Shaping a nanobody against a Photobacterium PRD domain-containing protein

The surface this nanobody covers on its target, a PRD domain-containing protein from Photobacterium, is mostly helical, with some loop. It mixes greasy methionines and aromatic rings with small polar side chains and several acids.

Target sequence: MKERLQLLQEAAVISAESANRCHKISELIETRLKVDTENEQFQMLIIHLARAFDRINNGAPIDHGMDDEMFAEIMMDPIFPQVDILNREIIRIMNVVVPKAENSFFLSNILSLYYSVSEEA

Starting nanobody: EVQLVESGGGLVRAGGSLRLSCAASLRFDLRFTRAVGWFRQDPGKEREFVAAIKWFSGSTSYPDSVKGRFTISKDNARNAVYLQMNNLKPEDTAVYYCAVLPLRSTSEKDYRYWGQGTQVTVSS

The predicted pose of the binder on its target:
């Protein structure tokens, strides 16, 4: 994951700060979920977080969150409490105030990752 | 609010091809689904399963009536799913719908968020 974040930083797709914070986040997730760095959902989650960090840090967070009906189903999922705990740890590493609209996609991406890992087994 | 929109239908001669698209709104991201499916319906009949793709594995499934002629695919970047229909027959004439299977679903019959449909007409 570190090499992928460095390539994106060098290509100016993400900032140096987002690359550094998302490297730490990727280590947390890899340890917690024992997910392979080649897992596509894991790669997409990390890139999503890095780009969201840059949006928030540049004062241009997204205005509208996930579809209300879809998000309600995500929050009712039996594993949502675990997702919420991990998300709070991720936000702590990001060290920015995450607006509700951005956070809805954080939670949704993390939940999707949990299901992706279980299907690969 | 409209989550899924089908397009690409039309009139085509038997033996021809069409490509259907199922576009999801930006707020309705298909990455947060277990599967996306295509269905079709003649007036006065029940919906018939046509194709499905599991989002994470990319695994596809088809009934015998379309196997080898139809191909479902996904495009993460465009938040869309496609149905390539080749060697079309008059019996493929129907309204085609896409729908999603939610992440938490335990049944392959729990498709939700149906689009408005797109008409496919195959003439002799």

Every structure and binding effect here is predicted by computer, and none is measured at the bench. Numbering runs sequentially along each chain, with no antibody scheme. Each step mutates the parent sequence, meaning the best nanobody so far, in its binding loops, CDR1 to CDR3. Residues belong to the nanobody unless marked as the target's.

Problem 1. In CDR1, Arg31 lies against target Met44 and hydrogen-bonds to target Asn109. Phe32 nestles among target Met66, Met70, Phe105, Ser108, Asn109 and Ser112. What do R31K and F32Q do together?

Solution. Predicted binding is reduced, and the variant cannot be placed reliably. Lysine keeps the charge but may miss arginine's hydrogen bond, while glutamine probably suits the greasy patch poorly.

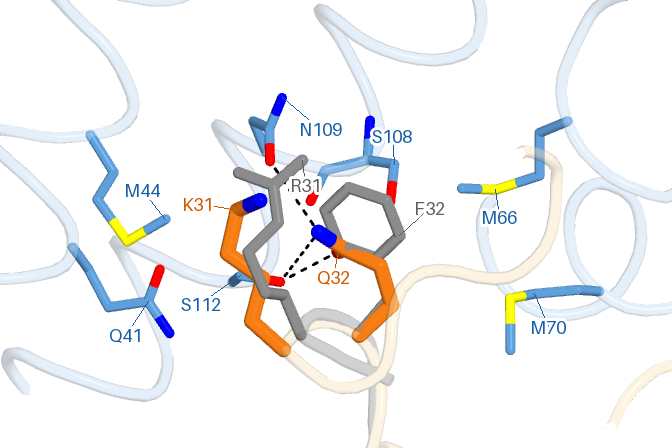
R31K and F32Q, old side chains gray and new ones orange, with target residues including Met44, Met70 and Asn109 in blue. The close-ups each come from a single predicted structure, whose polar contacts are dashed; the text goes by what most predictions agree on, which may be fewer bonds.

Problem 2. Phe28, also in CDR1, rests on target Asp67 and Met70. How does F28L fare alongside R31N?

Solution. The pair is predicted to bind more weakly. No dependable structure emerges, but both shorter side chains may fall short of their partners.

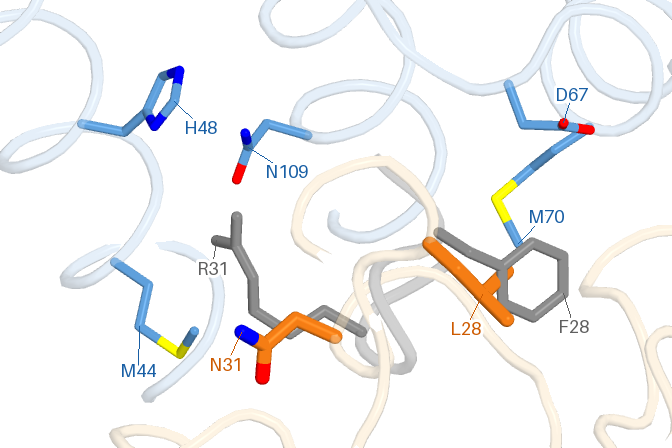
F28L and R31N near target Met44, Asp67, Met70 and Asn109.

Problem 3. Thr33 in CDR1 only grazes target Met70, which Phe28 also meets. What about F28H with T33L?

Solution. Predicted binding is greatly reduced. With the geometry uncertain, either histidine's polarity or leucine's bulk could be responsible.

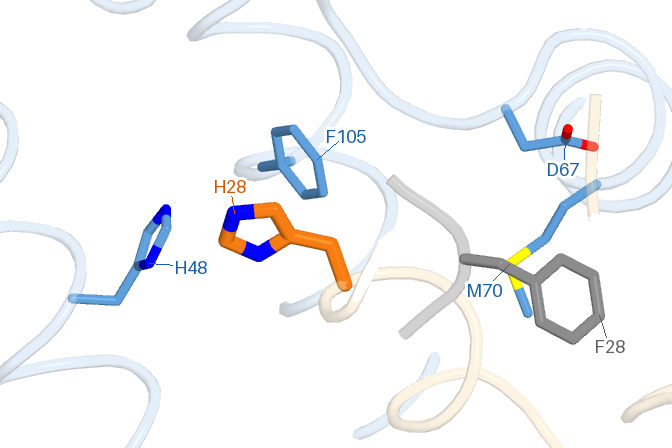
F28H, laid onto the earlier design's pose, near target Asp67, Met70 and Phe105.

Problem 4. Arg34 in CDR1 brushes target Tyr115 and Glu119, and Ser57 in CDR2 brushes the same glutamate. What follows from R34T and S57H?

Solution. They are expected to reduce affinity sharply. Such faint contacts do not explain the loss, and there is no trustworthy structure to consult.

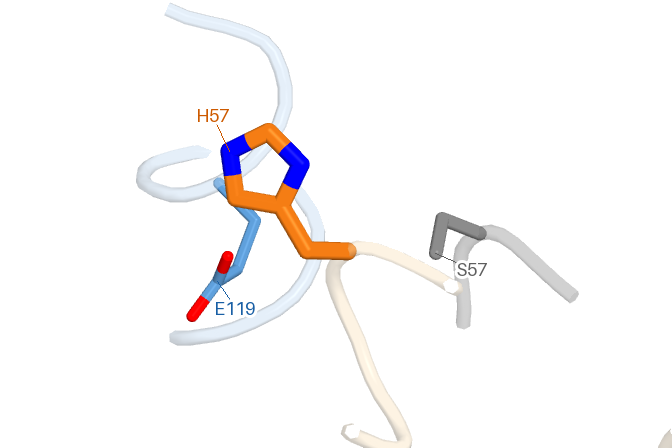
S57H beside target Glu119.

Problem 5. Arg104 in CDR3 forms a salt bridge with target Glu73 and leans on target Met76 and Asp77. What if R104I accompanies R31H?

Solution. Much weaker binding is predicted, with no clear placement. Isoleucine cannot form the salt bridge and histidine lacks arginine's reach, so either may contribute.

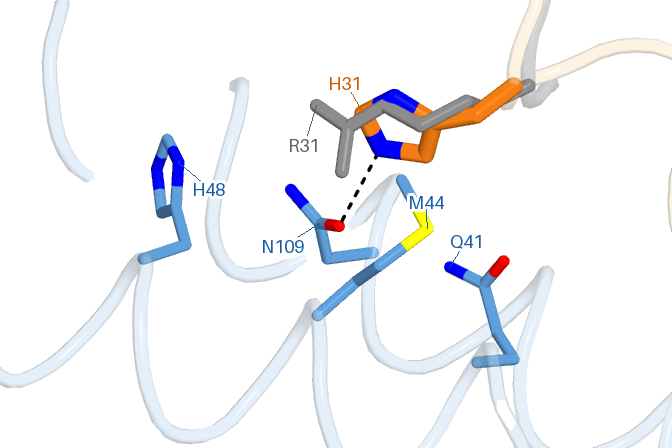
R31H near target Gln41, Met44 and Asn109.

Problem 6. Return to Arg31, on target Met44, and Phe32, on target Met66 and Met70. How do R31A and F32N perform?

Solution. Predicted binding is heavily reduced, and the arrangement is unresolved. These small replacements probably give up even more packing than those in step 1.

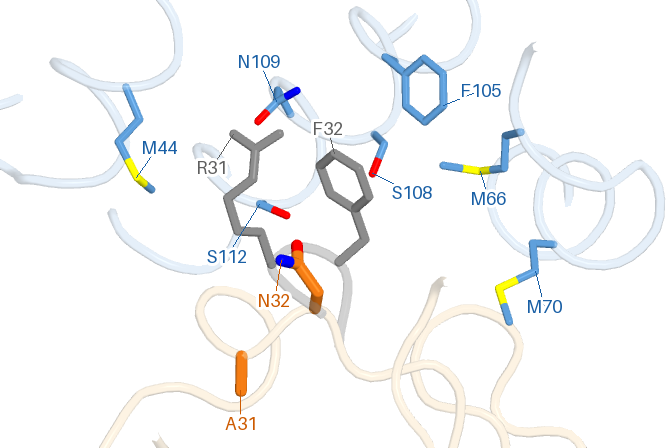
R31A and F32N among target Met44, Met66, Met70 and Asn109.

Problem 7. In CDR3, Leu103 contacts target Leu111 and Tyr115, while Tyr113 lies against target Glu69 and hydrogen-bonds to target Glu73. What comes of L103I and Y113R?

Solution. This variant is predicted to bind more weakly, in an uncertain orientation. Arginine complements the acids in charge, but losing the ring, or moving the branch at 103, may spoil the fit.

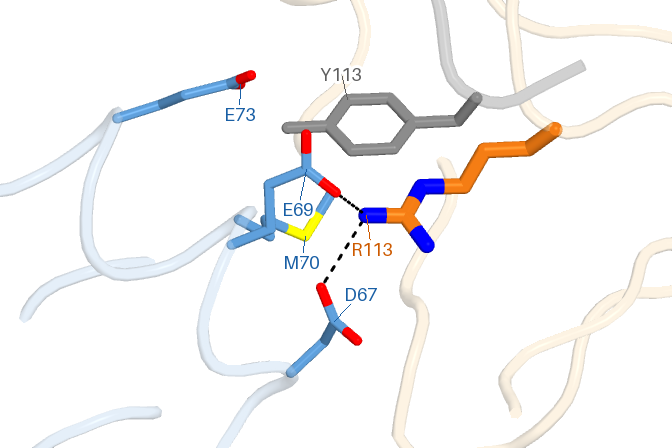
Y113R near target Glu69 and Glu73.

Problem 8. The parent sequence is still the starting nanobody, whose Pro102 in CDR3 scarcely reaches target Glu73. What does P102Y do?

Solution. Predicted binding is improved, and P102Y joins the parent sequence. Tyrosine now sits against target Glu73. The gain may come from that contact or from releasing proline's constraint on the backbone.

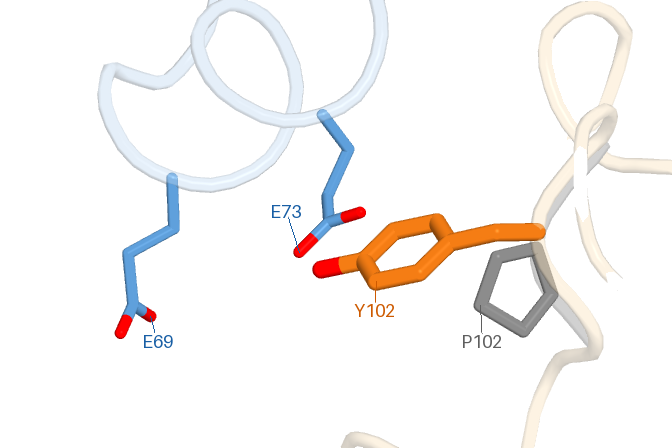
P102Y beside target Glu69 and Glu73.

Problem 9. Phe56 in CDR2 covers target Gln41, Ser112, Tyr115 and Ser116. What happens when F56Y adds a hydroxyl?

Solution. The mutation is expected to reduce affinity. Tyrosine keeps target Gln41 and hydrogen-bonds to target Ser112, but leaves target Tyr115 and Ser116. The backbone of Arg31 also loses its bond to target Ser112. The new bond apparently fails to repay these losses.

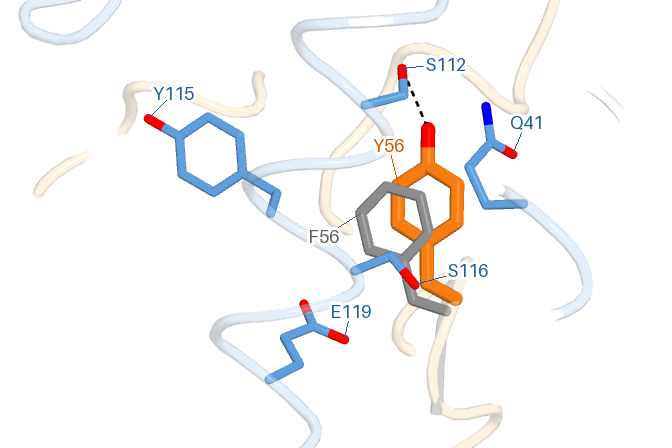
F56Y among target Gln41, Ser112, Tyr115 and Ser116.

Problem 10. Phe28 still meets target Met70, and Arg104 still pairs with target Glu73. How about F28M and R104W?

Solution. Predicted binding is greatly reduced, with no reliable complex. Losing the salt bridge is a plausible cause, as in step 5, though losing the ring at 28 could matter too.

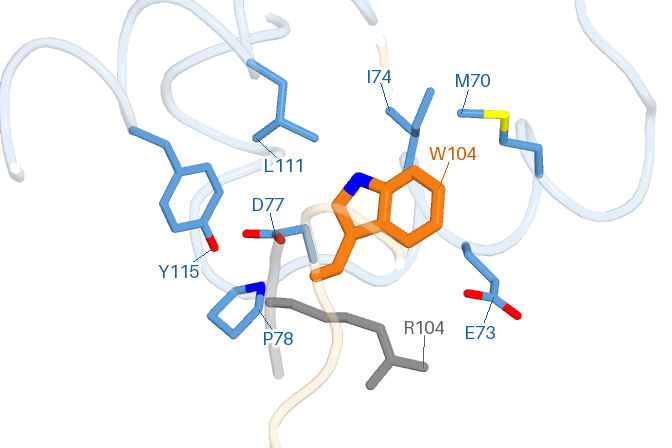
R104W near target Glu73, Asp77 and Pro78.

Problem 11. Asp29 in CDR1 skims target Met70, and Leu103 lies on target Leu111 and Tyr115. What do D29R and L103F bring?

Solution. The variant is predicted to bind much more tightly, and both mutations are kept. Phe103 adds contact with target Ser112, while Arg29 still only skims the methionine. Elsewhere, Arg31 bonds to target Gln41, Tyr102 reaches target Met70, and Phe32 leaves target Phe105. Fuller packing and a more positive loop near an acidic surface may both help.

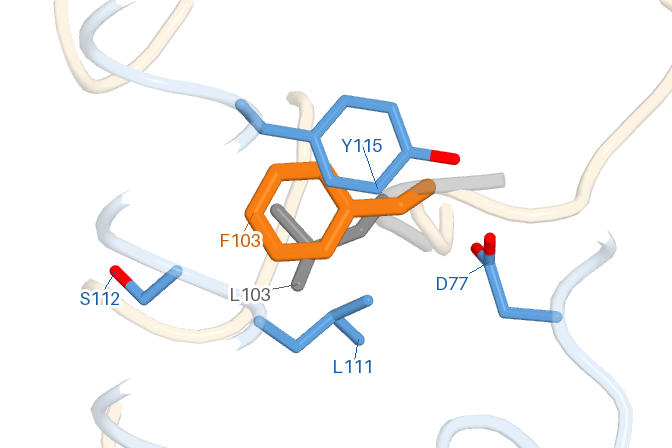
L103F beside target Leu111, Ser112 and Tyr115.

Problem 12. Arg29 is at the fringe of target Met70, and Arg31 now hydrogen-bonds to target Gln41 and Asn109. What is the effect of R29I and R31Y?

Solution. They are expected to reduce affinity severely. The new contacts are uncertain, but removing both positive charges and disturbing Arg31's bonds could account for it.

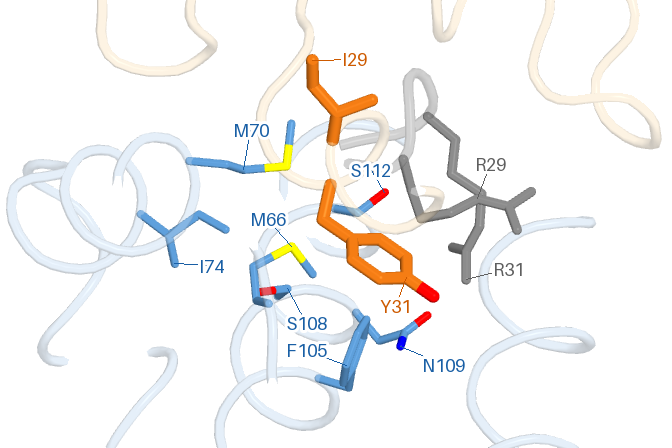
R29I and R31Y, laid onto the earlier design's pose, near target Met70, Phe105 and Asn109.

Problem 13. Arg27 in CDR1 hydrogen-bonds to the backbone of target Gly65 and pairs backbone to backbone with target Asp67, which Phe28 also touches. What about R27A and F28W?

Solution. Far weaker binding is predicted. Ala27 keeps the backbone pairing and Trp28 keeps phenylalanine's partners, but the bond to target Gly65 disappears, as does Arg31's to target Gln41. Those losses, or tryptophan's bulk, may be the cause.

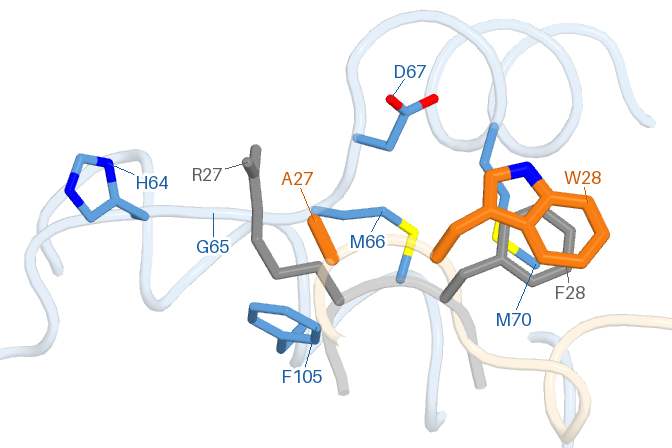
R27A and F28W near target Gly65, Asp67 and Met70.

Problem 14. Tyr102 rests on target Met70 and Glu73. Where does Y102S lead?

Solution. Predicted binding is essentially unchanged, and the parent sequence keeps tyrosine. Serine hydrogen-bonds to target Glu73 while, among other shifts, Arg104 loses its salt bridge there. This suggests that the gain in step 8 does not require a ring.

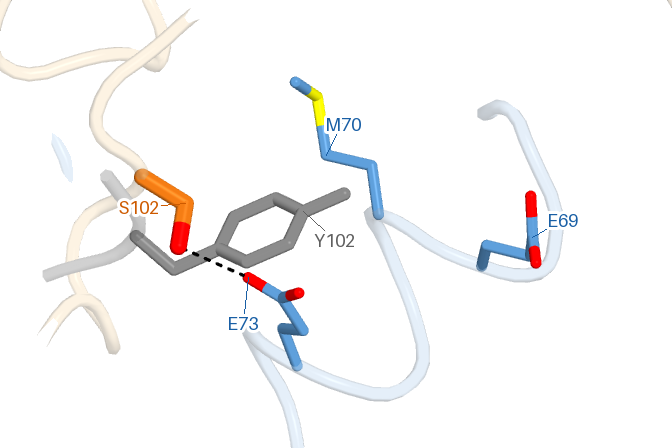
Y102S beside target Met70 and Glu73.

Problem 15. Arg27 holds the target loop at Gly65, and Ser57 lightly touches target Glu119. How do R27T and S57N fare?

Solution. Predicted binding is reduced. Thr27 stays with target Asp67 but misses target Gly65, Asn57 finds no lasting partner, and Phe32 and Phe56 slip off target Ser112. Together with step 13, this hints that arginine's reach matters at 27.

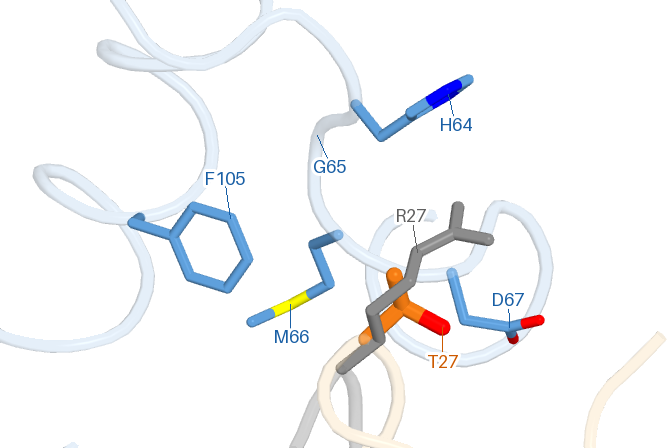
R27T near target His64, Gly65 and Asp67.

Problem 16. Arg29 grazes target Met70, and Phe56 now spans target Gln41, Ser112, Tyr115, Ser116 and Glu119. What if R29S accompanies F56Y?

Solution. The pair is predicted to bind far more weakly. Tyr56 retains only target Gln41 and Ser116, and Phe103 loses target Leu111 and Ser112. Tyrosine probably disrupts packing again, and the lost charge at 29 may add to the cost.

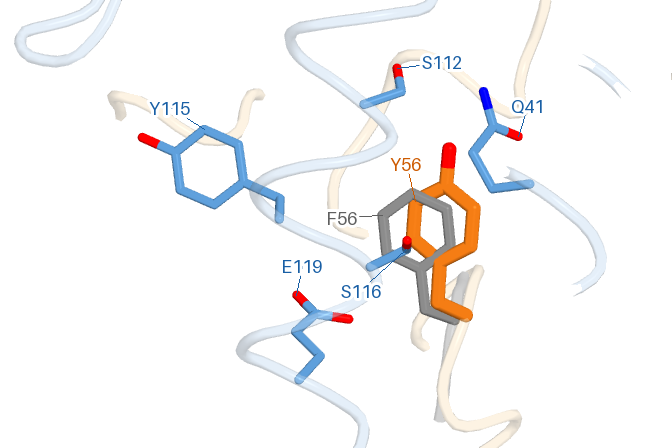
F56Y near target Gln41, Tyr115 and Ser116.

Problem 17. Phe56 and Phe103 both touch target Ser112 and Tyr115. What results from F56L and F103Y?

Solution. They are expected to enhance affinity, and both enter the parent sequence. Leu56 keeps all its predecessor's partners except target Ser112, while Tyr103 holds only target Tyr115. Phe32 regains target Phe105 and Arg104 settles against target Glu73, but Arg31 loses its bonds to target Gln41 and Ser112. These mixed changes do not clearly explain the gain.

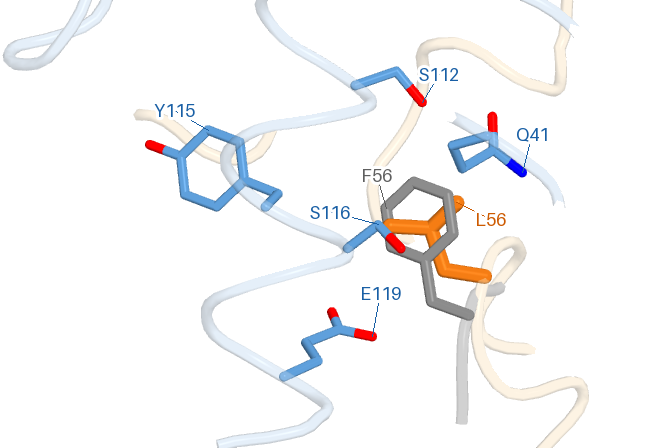
F56L among target Gln41, Tyr115, Ser116 and Glu119.

Problem 18. Leu26 in CDR1 has no consistent target partner, while Tyr113 lies on target Glu69 and hydrogen-bonds to target Glu73. What do L26I and Y113W do?

Solution. Predicted binding is reduced. Ile26 remains unengaged, and Trp113 bonds to target Glu69 instead. Arg104 loses its packing against target Glu73 and a backbone bond to target Asp77, suggesting that the larger ring unsettles CDR3.

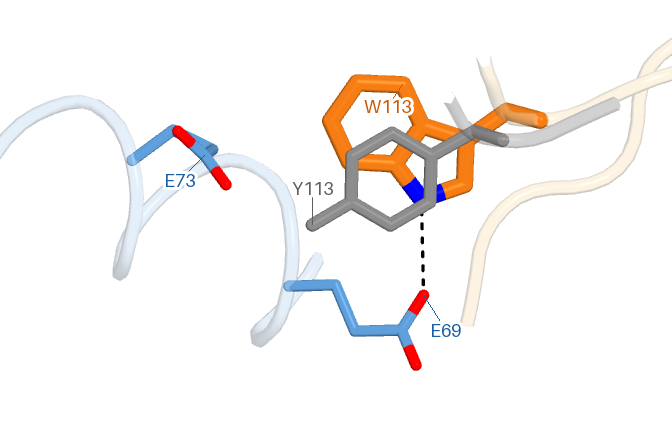
Y113W beside target Glu69 and Glu73.

The best design overall comes from step 17. It differs from the start by D29R, F56L, P102Y and L103Y, and is predicted to bind much more tightly, in a confidently modelled complex.

Final nanobody: EVQLVESGGGLVRAGGSLRLSCAASLRFRLRFTRAVGWFRQDPGKEREFVAAIKWLSGSTSYPDSVKGRFTISKDNARNAVYLQMNNLKPEDTAVYYCAVLYYRSTSEKDYRYWGQGTQVTVSS

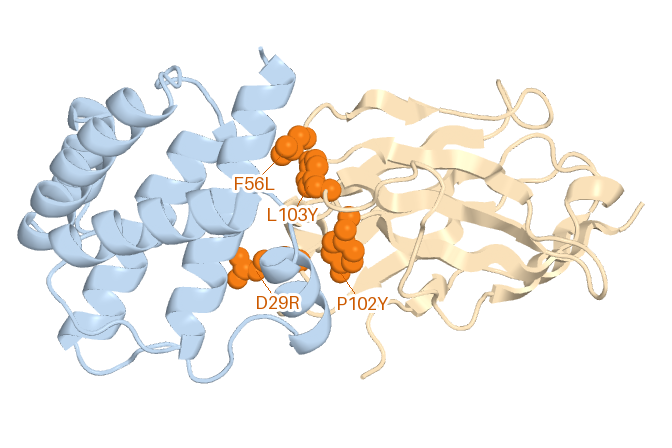
The final complex, target pale blue and nanobody pale orange, with side chains that differ from the start as orange spheres.

What, then, does this target want? In CDR1, the predictions favor long arginines at 27 and 31, reaching target Gly65 and Asn109, and phenylalanines at 28 and 32 around target Met70. Every step that replaces any of them reduces predicted binding, although none is tested alone. Arginine is favored at 29, with its credit shared with the ring introduced at 103.

Around target Glu73, the predictions favor positive charge and hydrogen-bond donors, supplied by Arg104, Arg112 and Tyr113, with tyrosine or serine at 102. Around target Tyr115, they favor an aromatic ring at 103 and a nonpolar side chain at 56, with Leu56 and Tyr103 the best pairing tried. They argue against proline at 102 and tyrosine at 56 and, less directly, against hydrophobic replacements for Arg104 or trading Tyr113 for arginine or tryptophan.